Q: The target is a DUF2247 family protein from Chryseobacterium; the sequence may cover just one of its domains.
Target sequence: MNILLEKSKFTRLIQSHRGFDTFRYDCCVDWAIELLQKGIITDNVEMLASFSKPVNYWEIKHYVGNVLKEFNLEEFEGKKALASRAYFYIWSILNNEGIILHHLRTLCQMCIDDDYEESIYPFYLLKYSWEDLEELGMSCHYPNVTFNNFFEAVLNEANIWIKNFEELK
Starting binder sequence: MTRRERILAFIDVIEATGPGFSEEMEEVLRELREAVESGEGSDEEIRELLAQLRAIPDVEDRKLSRKVERFERFERYNERRER

Predicted starting complex, target first:
Amino acid sequence: MNILLEKSKFTRLIQSHRGFDTFRYDCCVDWAIELLQKGIITDNVEMLASFSKPVNYWEIKHYVGNVLKEFNLEEFEGKKALASRAYFYIWSILNNEGIILHHLRTLCQMCIDDDYEESIYPFYLLKYSWEDLEELGMSCHYPNVTFNNFFEAVLNEANIWIKNFEELK
Amino acid sequence: MTRRERILAFIDVIEATGPGFSEEMEEVLRELREAVESGEGSDEEIRELLAQLRAIPDVEDRKLSRKVERFERFERYNERRER
Repeated sequence: MNILLEKSKFTRLIQSHRGFDTFRYDCCVDWAIELLQKGIITDNVEMLASFSKPVNYWEIKHYVGNVLKEFNLEEFEGKKALASRAYFYIWSILNNEGIILHHLRTLCQMCIDDDYEESIYPFYLLKYSWEDLEELGMSCHYPNVTFNNFFEAVLNEANIWIKNFEELK
Repeated sequence: MTRRERILAFIDVIEATGPGFSEEMEEVLRELREAVESGEGSDEEIRELLAQLRAIPDVEDRKLSRKVERFERFERYNERRER
């Protein structure tokens, strides 16, 4: 895999697109623009970058496949797709991009949807710990978590996950 | 956290959703807490008390079934990590 492609948070997210019926394709435009800005210029990348948001799924999916194929990027399914999609949200948590609680909710739902997948299970526990903290001021799902240390616990689990993910590549 | 500490925290979470529990609910929570705090409750006795708790109408009526289910999953998860 080209090192520029590998370092993009979007590449792994987009490689997961076949694994989720609810995949939102708007990020593919951002991906293509990022690639052009980094000097990766092909007709397929330019075509992908030309879409207006919100993108039409039926129109853009073919071009997404063309770019992935052009760069020999596998379209993941199953557990590989889960890990590639999880990477995007966990990376975003670690880099303070977007809203951490929104990312946590997404990871929790992904865990539930994949029959409580163990690799992201700590995020499921943390999401429900936050609900209990907000409702009751206490929680029993994740050890020693309070309002004061909650986001530190989220960052800790994100770091553990990323380290494990990078060691398995 | 020890298993004892996790069960006590769970009881605290459930009790925080009160007041207004039935006498049956209050009694099972009390028995469960005593079994865990005393150190004399066997694993089977504690498991039986948790099963009794889950069956009490208050759990469904107050929408606590999911909290109980999540705690049971949490315990299975912790058992695997502690082995």
Structures and outcomes here are all computed, not measured: each change is judged by how favorably a structure prediction model rates the resulting interface against the one before. Real talk, are K67R, R70V and F74Y, made together on the binder's fourth helix, bad news for binding?

A: No, good news: predicted binding rises, and all three changes join the working design. In the starting design, the binder's Lys67 forms salt bridges with the target's Asp132 and Glu135. Arg67 keeps both and also lies against Asp132. Arg70 rests on the target's Tyr124 and Tyr128; Val70 touches both and adds His141. Tyr74 holds the contacts Phe74 had, with Leu125 and His141. Nearby, the binder's Arg66 gains contact with Tyr128, and the backbone of its Arg73 gains a hydrogen bond to Tyr121, while Ala9 loses Cys140. A plausible reason is that nonpolar valine suits the tyrosines better than a charged side chain, but the three changes arrive together, so none can take the credit.

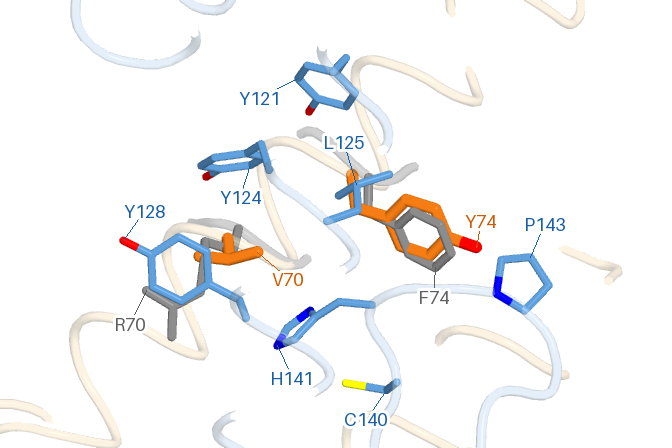
Close-up of F74Y and R70V, with the old side chains in gray, the new ones in orange and the target's Tyr121, Tyr124, Leu125, Tyr128, Cys140, His141 and Pro143 in blue. Only one of the repeated predictions is pictured each time, with dashes for its possible hydrogen bonds; the discussion ignores those that don't recur across predictions.

Q: Val70 now sits among Tyr124, Tyr128 and His141 of the target. Would ordering V70A give me a better binder than I have now?

A: No, a much worse binder, by prediction, so Val70 stays. The variant settles into a different pose, in which Ala70 touches the target's Tyr116 and none of valine's three neighbors. Alanine is nonpolar too, but smaller, so it probably offers too little surface to hold this spot. With only one residue changed, the loss belongs to V70A.

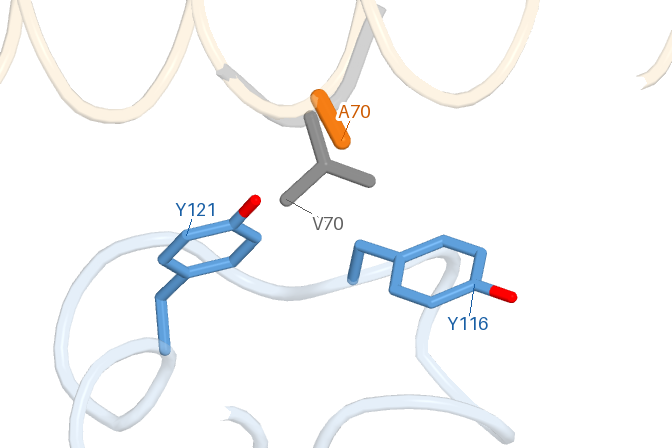
Close-up of V70A, with the old binder laid onto the new pose and the target's Tyr116 and Tyr121 drawn.

Q: What happens to affinity for the target when V70N and R73E are introduced into the binder together? Both are on the fourth helix, and Arg73 lies by the target's Tyr116, with a side-chain hydrogen bond to it and a backbone one to Tyr121.

A: Predicted affinity falls sharply, and the working design is unchanged. The model finds no dependable placement for this variant, so there are no new contacts to read. What is at stake is clear from the old ones: Val70's nonpolar contact with two tyrosines and a histidine, and Arg73's hold on Tyr116. Asparagine is polar where valine is not, and glutamate reverses arginine's charge. Either could be responsible, and this pair cannot say which.

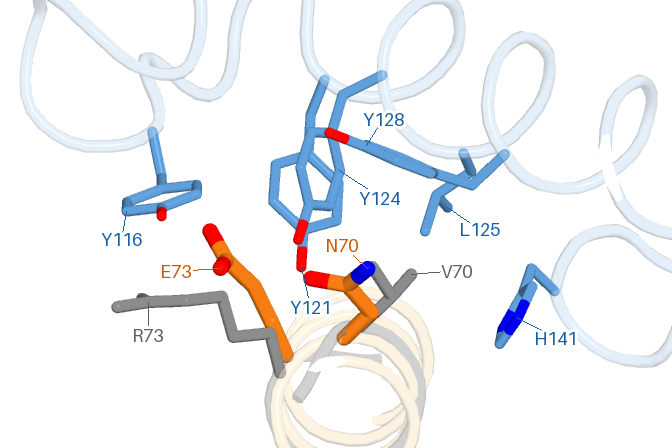
Close-up of V70N and R73E, with the variant laid onto the earlier design's pose and the target's Tyr116, Tyr121, Tyr124, Leu125, Tyr128 and His141 drawn.

Q: Tighter or looser binding after E24R and R66E? Glu24 is on the second helix, with no steady contact to the target; Arg66 is on the fourth, against the target's Tyr128.

A: Tighter, by prediction, and both changes are carried forward. The contacts don't explain why. Arg24 still has no steady contact with the target. Glu66 stays against Tyr128 but now lies near the target's Glu131, another negative charge, which would normally count against it. Arg67 also loses its packing on Asp132, though its two salt bridges remain. The gain belongs to the pair, and its source is open.

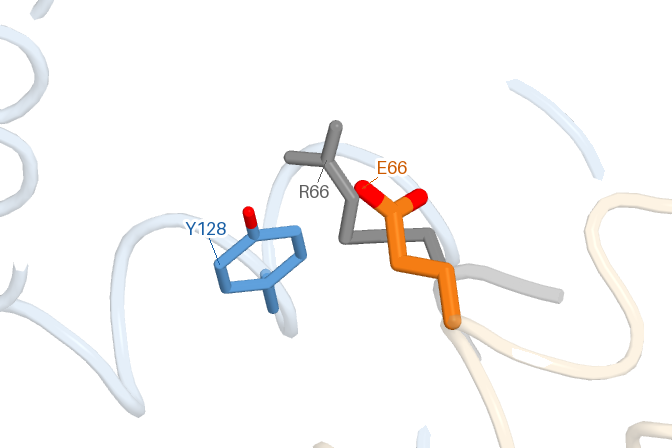
Close-up of R66E, with the target's Tyr128 drawn.

Q: Explain what D12S and R67V do to the binding of the binder. Asp12, on the first helix, only grazes the target's Met138, while Arg67 bridges Asp132 and Glu135.

A: Together they impair predicted binding badly, and neither is kept. The variant gets no trustworthy pose. Valine has no charge, so it cannot form salt bridges with the target's two acids, and that is the likelier source of the damage given how little Asp12 touches. Still, the two changes are not separated here.

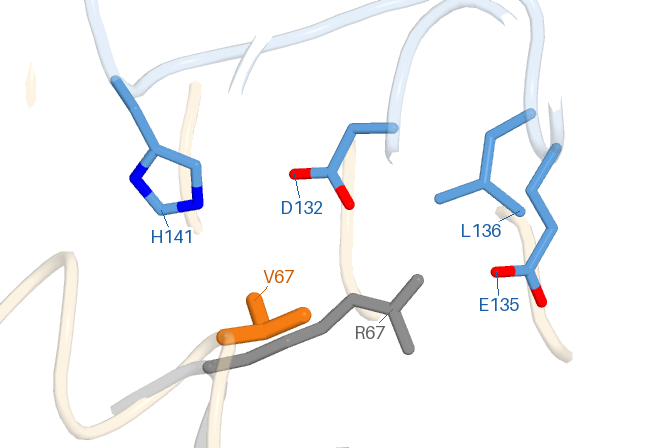
Close-up of R67V, with the variant laid onto the earlier design's pose and the target's Asp132, Glu135, Leu136 and His141 drawn.

Q: Kindly let me know what you would expect F10I and R73L to do to the strength of binding, if anything. Phe10 is on the first helix, against the target's Cys140; Arg73 is now in contact with Tyr116 and Tyr124, and its backbone still bonds to Tyr121.

A: Probably weaken it, and by a lot. The working design stays as it was. Once more the model cannot place the binder with any confidence. F10I gives up an aromatic ring beside Cys140, and R73L swaps a long charged side chain for a shorter nonpolar one between two tyrosines. Either loss might matter, and the result doesn't divide the blame.

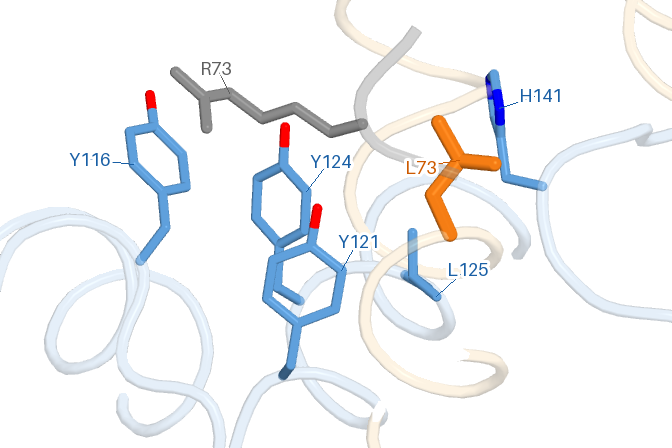
Close-up of R73L, with the variant laid onto the earlier design's pose and the target's Tyr116, Tyr121, Tyr124, Leu125 and His141 drawn.

Q: Real talk, are V70Q and R80E bad news for binding? Arg80, further along the fourth helix, forms a salt bridge with the target's Glu118.

A: Yes, predicted binding suffers heavily, and both changes are dropped. The pose shifts. Gln70 ends up against the target's Tyr116 and Tyr121, with a hydrogen bond to Tyr121, and has left Tyr124, Tyr128 and His141. Glu80 has no steady contact at all. Glutamate carries the same charge as Glu118, so the old salt bridge is impossible, which probably contributes. How much is due to Gln70 instead remains unknown.

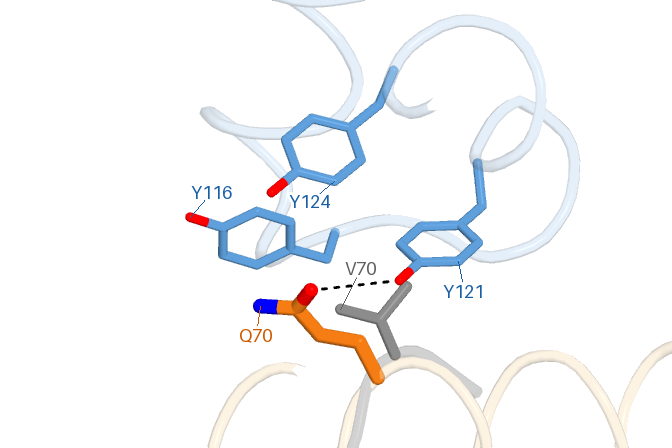
Close-up of V70Q, with the old binder laid onto the new pose and the target's Tyr116, Tyr121 and Tyr124 drawn.

Q: Would ordering R67W, on its own, give me a better binder than I have now?

A: No, a far worse binder is predicted, and Arg67 remains. This variant has no reliable pose either. Tryptophan is large and aromatic but uncharged, so it cannot replace the salt bridges to the target's Asp132 and Glu135. As the only change, it ties the loss to position 67 and suggests that bulk is no substitute for positive charge there.

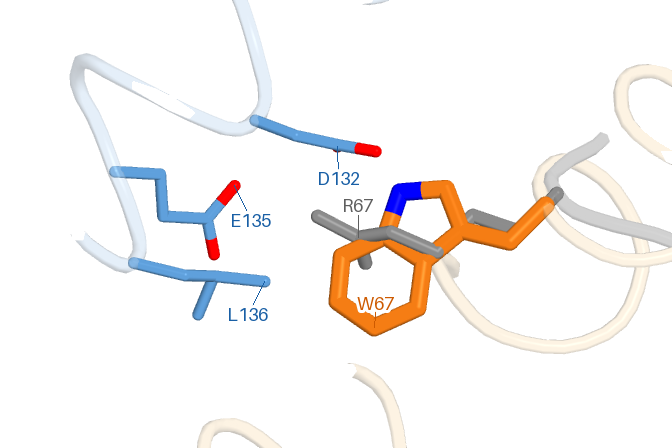
Close-up of R67W, with the variant laid onto the earlier design's pose and the target's Asp132, Glu135 and Leu136 drawn.

Q: What happens to affinity for the target when F71R is introduced into the binder? Phe71 is on the fourth helix, with only marginal contact to the target's Cys140 and His141.

A: Predicted affinity falls steeply, and Phe71 is retained. The model offers no pose it can stand behind. Arginine removes the aromatic ring, which may be what this place needs. Even so, such slight contacts don't account for so large a drop.

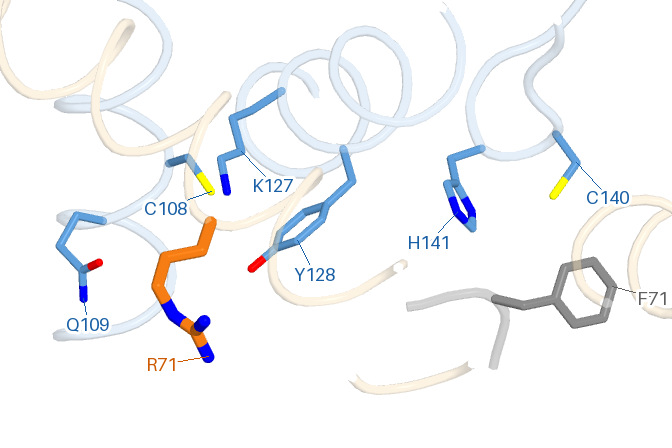
Close-up of F71R, with the variant laid onto the earlier design's pose and the target's Cys108, Gln109, Lys127, Tyr128, Cys140 and His141 drawn.

Q: Tighter or looser binding after I7V and T17A? Both residues are on the first helix; Ile7 has no steady contact with the target, and Thr17 lies against its Leu136.

A: Tighter, by prediction, so both changes enter the working design. Ala17 keeps the contact with Leu136, while its neighbor Ala16 loses its own contact with that leucine. Val7, like Ile7, stays clear of the target. Alanine lacks threonine's polar hydroxyl, which may suit a nonpolar leucine, but I7V comes along with it and the gain can't be assigned.

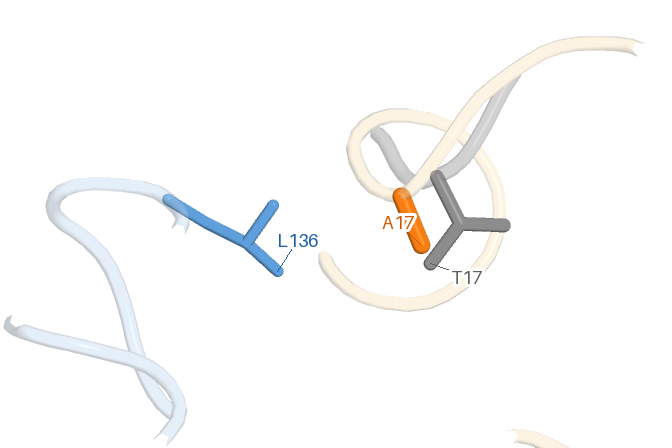
Close-up of T17A, with the target's Leu136 drawn.

Q: Explain what L50I does to the binding of the binder. Leu50 is on the third helix, with no steady contact to the target.

A: It enhances predicted binding, and Ile50 is carried forward. This is a single change, so the gain is its own, but the contacts can't say where it comes from: isoleucine doesn't touch the target steadily either. Any effect would have to be indirect.

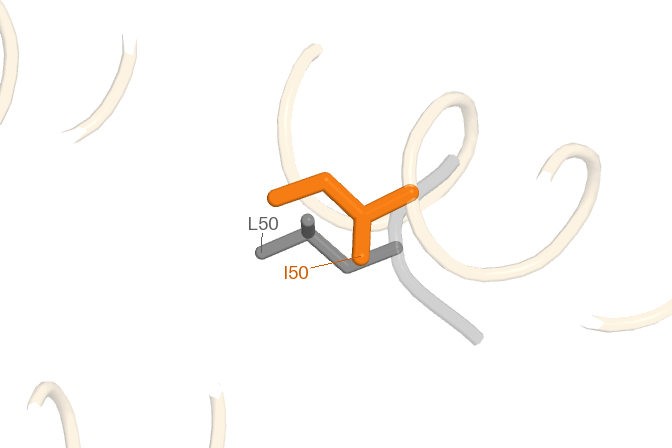
Close-up of L50I, where no target residue is close enough to be drawn.

Q: Kindly let me know what you would expect V13Y and R73K to do to the strength of binding, if anything. Val13, on the first helix, touches the target's Met138, Ser139 and Cys140.

A: Probably weaken it severely, so Val13 and Arg73 both stay. No confident placement emerges. Tyrosine is much larger than valine and may not fit where valine touches three residues. Lysine keeps arginine's positive charge, so if R73K does share the blame, charge alone is not enough at 73. The pair leaves that unsettled.

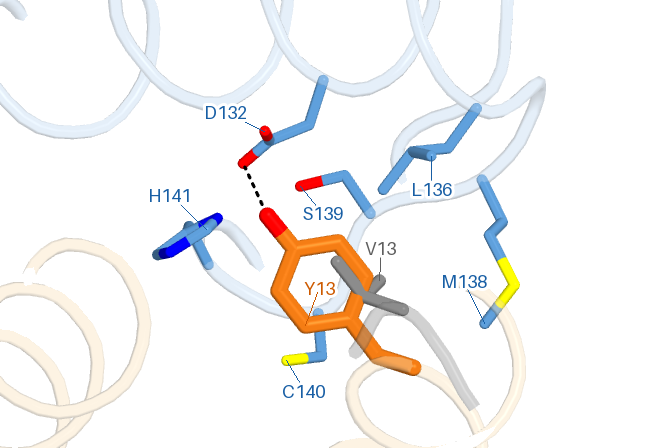
Close-up of V13Y, with the target's Asp132, Leu136, Met138, Ser139, Cys140 and His141 drawn.

Q: Real talk, are S65A, V70R and R76E bad news for binding? All three are on the fourth helix, and neither Ser65 nor Arg76 has steady contact with the target.

A: Yes, predicted binding suffers greatly, and none of the three is adopted. Arg70 touches the same Tyr124, Tyr128 and His141 as Val70, so its own contacts don't show the problem. The visible losses are nearby: the binder's Lys63 gives up its salt bridge with the target's Glu131, and Glu66 leaves Tyr128. Losing an attraction between opposite charges may be part of the cost, but no single change can be blamed.

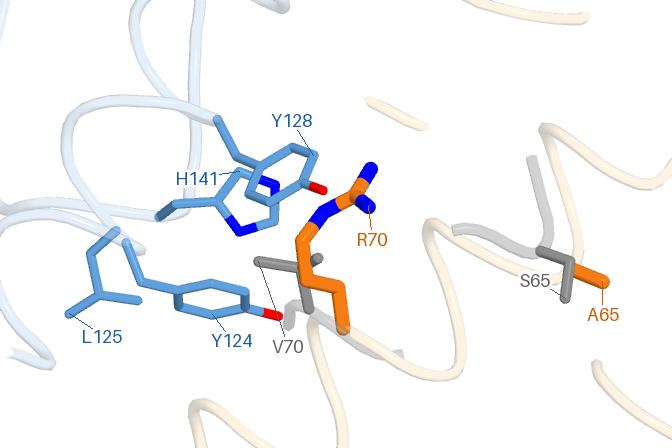
Close-up of V70R and S65A, with the target's Tyr124, Leu125, Tyr128 and His141 drawn.

Q: Would ordering R67Q give me a better binder than I have now? Arg67 is again lying against Asp132 as well as bridging it and Glu135.

A: No, a much worse binder, according to the prediction, and Arg67 stays. The pose changes, and Gln67 has no steady contact with the target. Glutamine is polar but uncharged, so the salt bridges are gone. This too is a lone change, and it points to charge, not just polarity, as the need at 67.

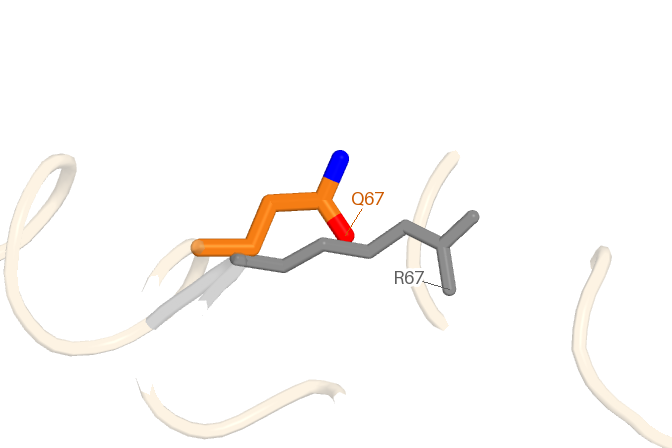
Close-up of R67Q, with the old binder laid onto the new pose; no target residue is close enough to be drawn.

Q: What happens to affinity for the target when F71L is introduced into the binder? Phe71 now rests against His141.

A: Predicted affinity drops a long way, and the working design keeps Phe71. Again the binder has no dependable position. Leucine is nonpolar, like phenylalanine, but has no aromatic ring, so the ring itself seems to matter here.

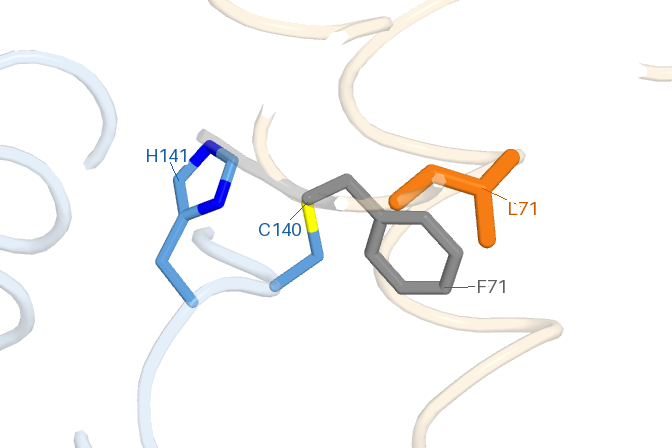
Close-up of F71L, with the variant laid onto the earlier design's pose and the target's Cys140 and His141 drawn.

Q: Which design is best overall, then?

A: The working design as it stands after L50I, predicted to bind far better than the starting one. It carries I7V, T17A, E24R, L50I, R66E, K67R, R70V and F74Y.
Final binder sequence: MTRRERVLAFIDVIEAAGPGFSERMEEVLRELREAVESGEGSDEEIRELIAQLRAIPDVEDRKLSERVEVFERYERYNERRER

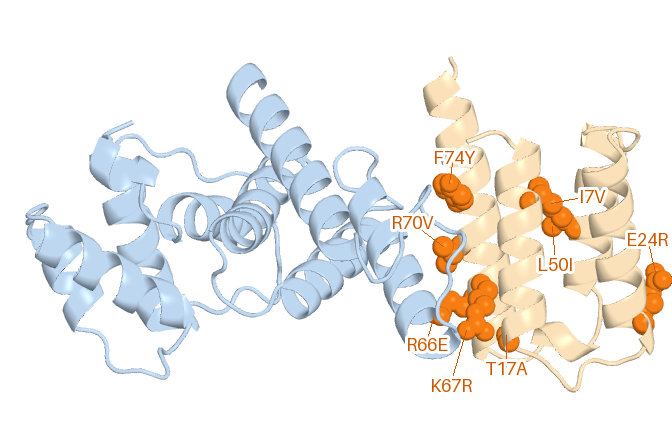
The whole final complex, with the target in pale blue, the binder in pale orange and the side chains that differ from the start as orange spheres.

Q: What does this target want from a binder?

A: Mostly a fourth helix that pairs positive charge with nonpolar and aromatic contact. The predictions favor arginine at 67, facing the target's Asp132 and Glu135; tryptophan and glutamine each fail there alone, and valine fails alongside another change. Lys63 and Arg80 fit the same picture, opposite Glu131 and Glu118, though neither is tested alone.

At 70, among Tyr124, Tyr128 and His141, they favor valine. Alanine fails alone, and asparagine, glutamine and arginine fail in company, so both shrinking this residue and making it polar look risky. At 71 they favor phenylalanine, since leucine and arginine each fail alone. Arg73 is best left in place, with some doubt: glutamate, leucine and lysine all fail there, but always beside another change. Tyr74 serves well against Leu125 and His141, though its own contribution is never isolated.

On the first helix, small or nonpolar residues suit Leu136, Met138 and Cys140: Ala17, Val13 and Phe10. The evidence is thinner, because every change there is tested in combination. Finally, the gains with L50I and with the E24R and R66E pair are not explained by contacts, so they are better taken as results than as rules.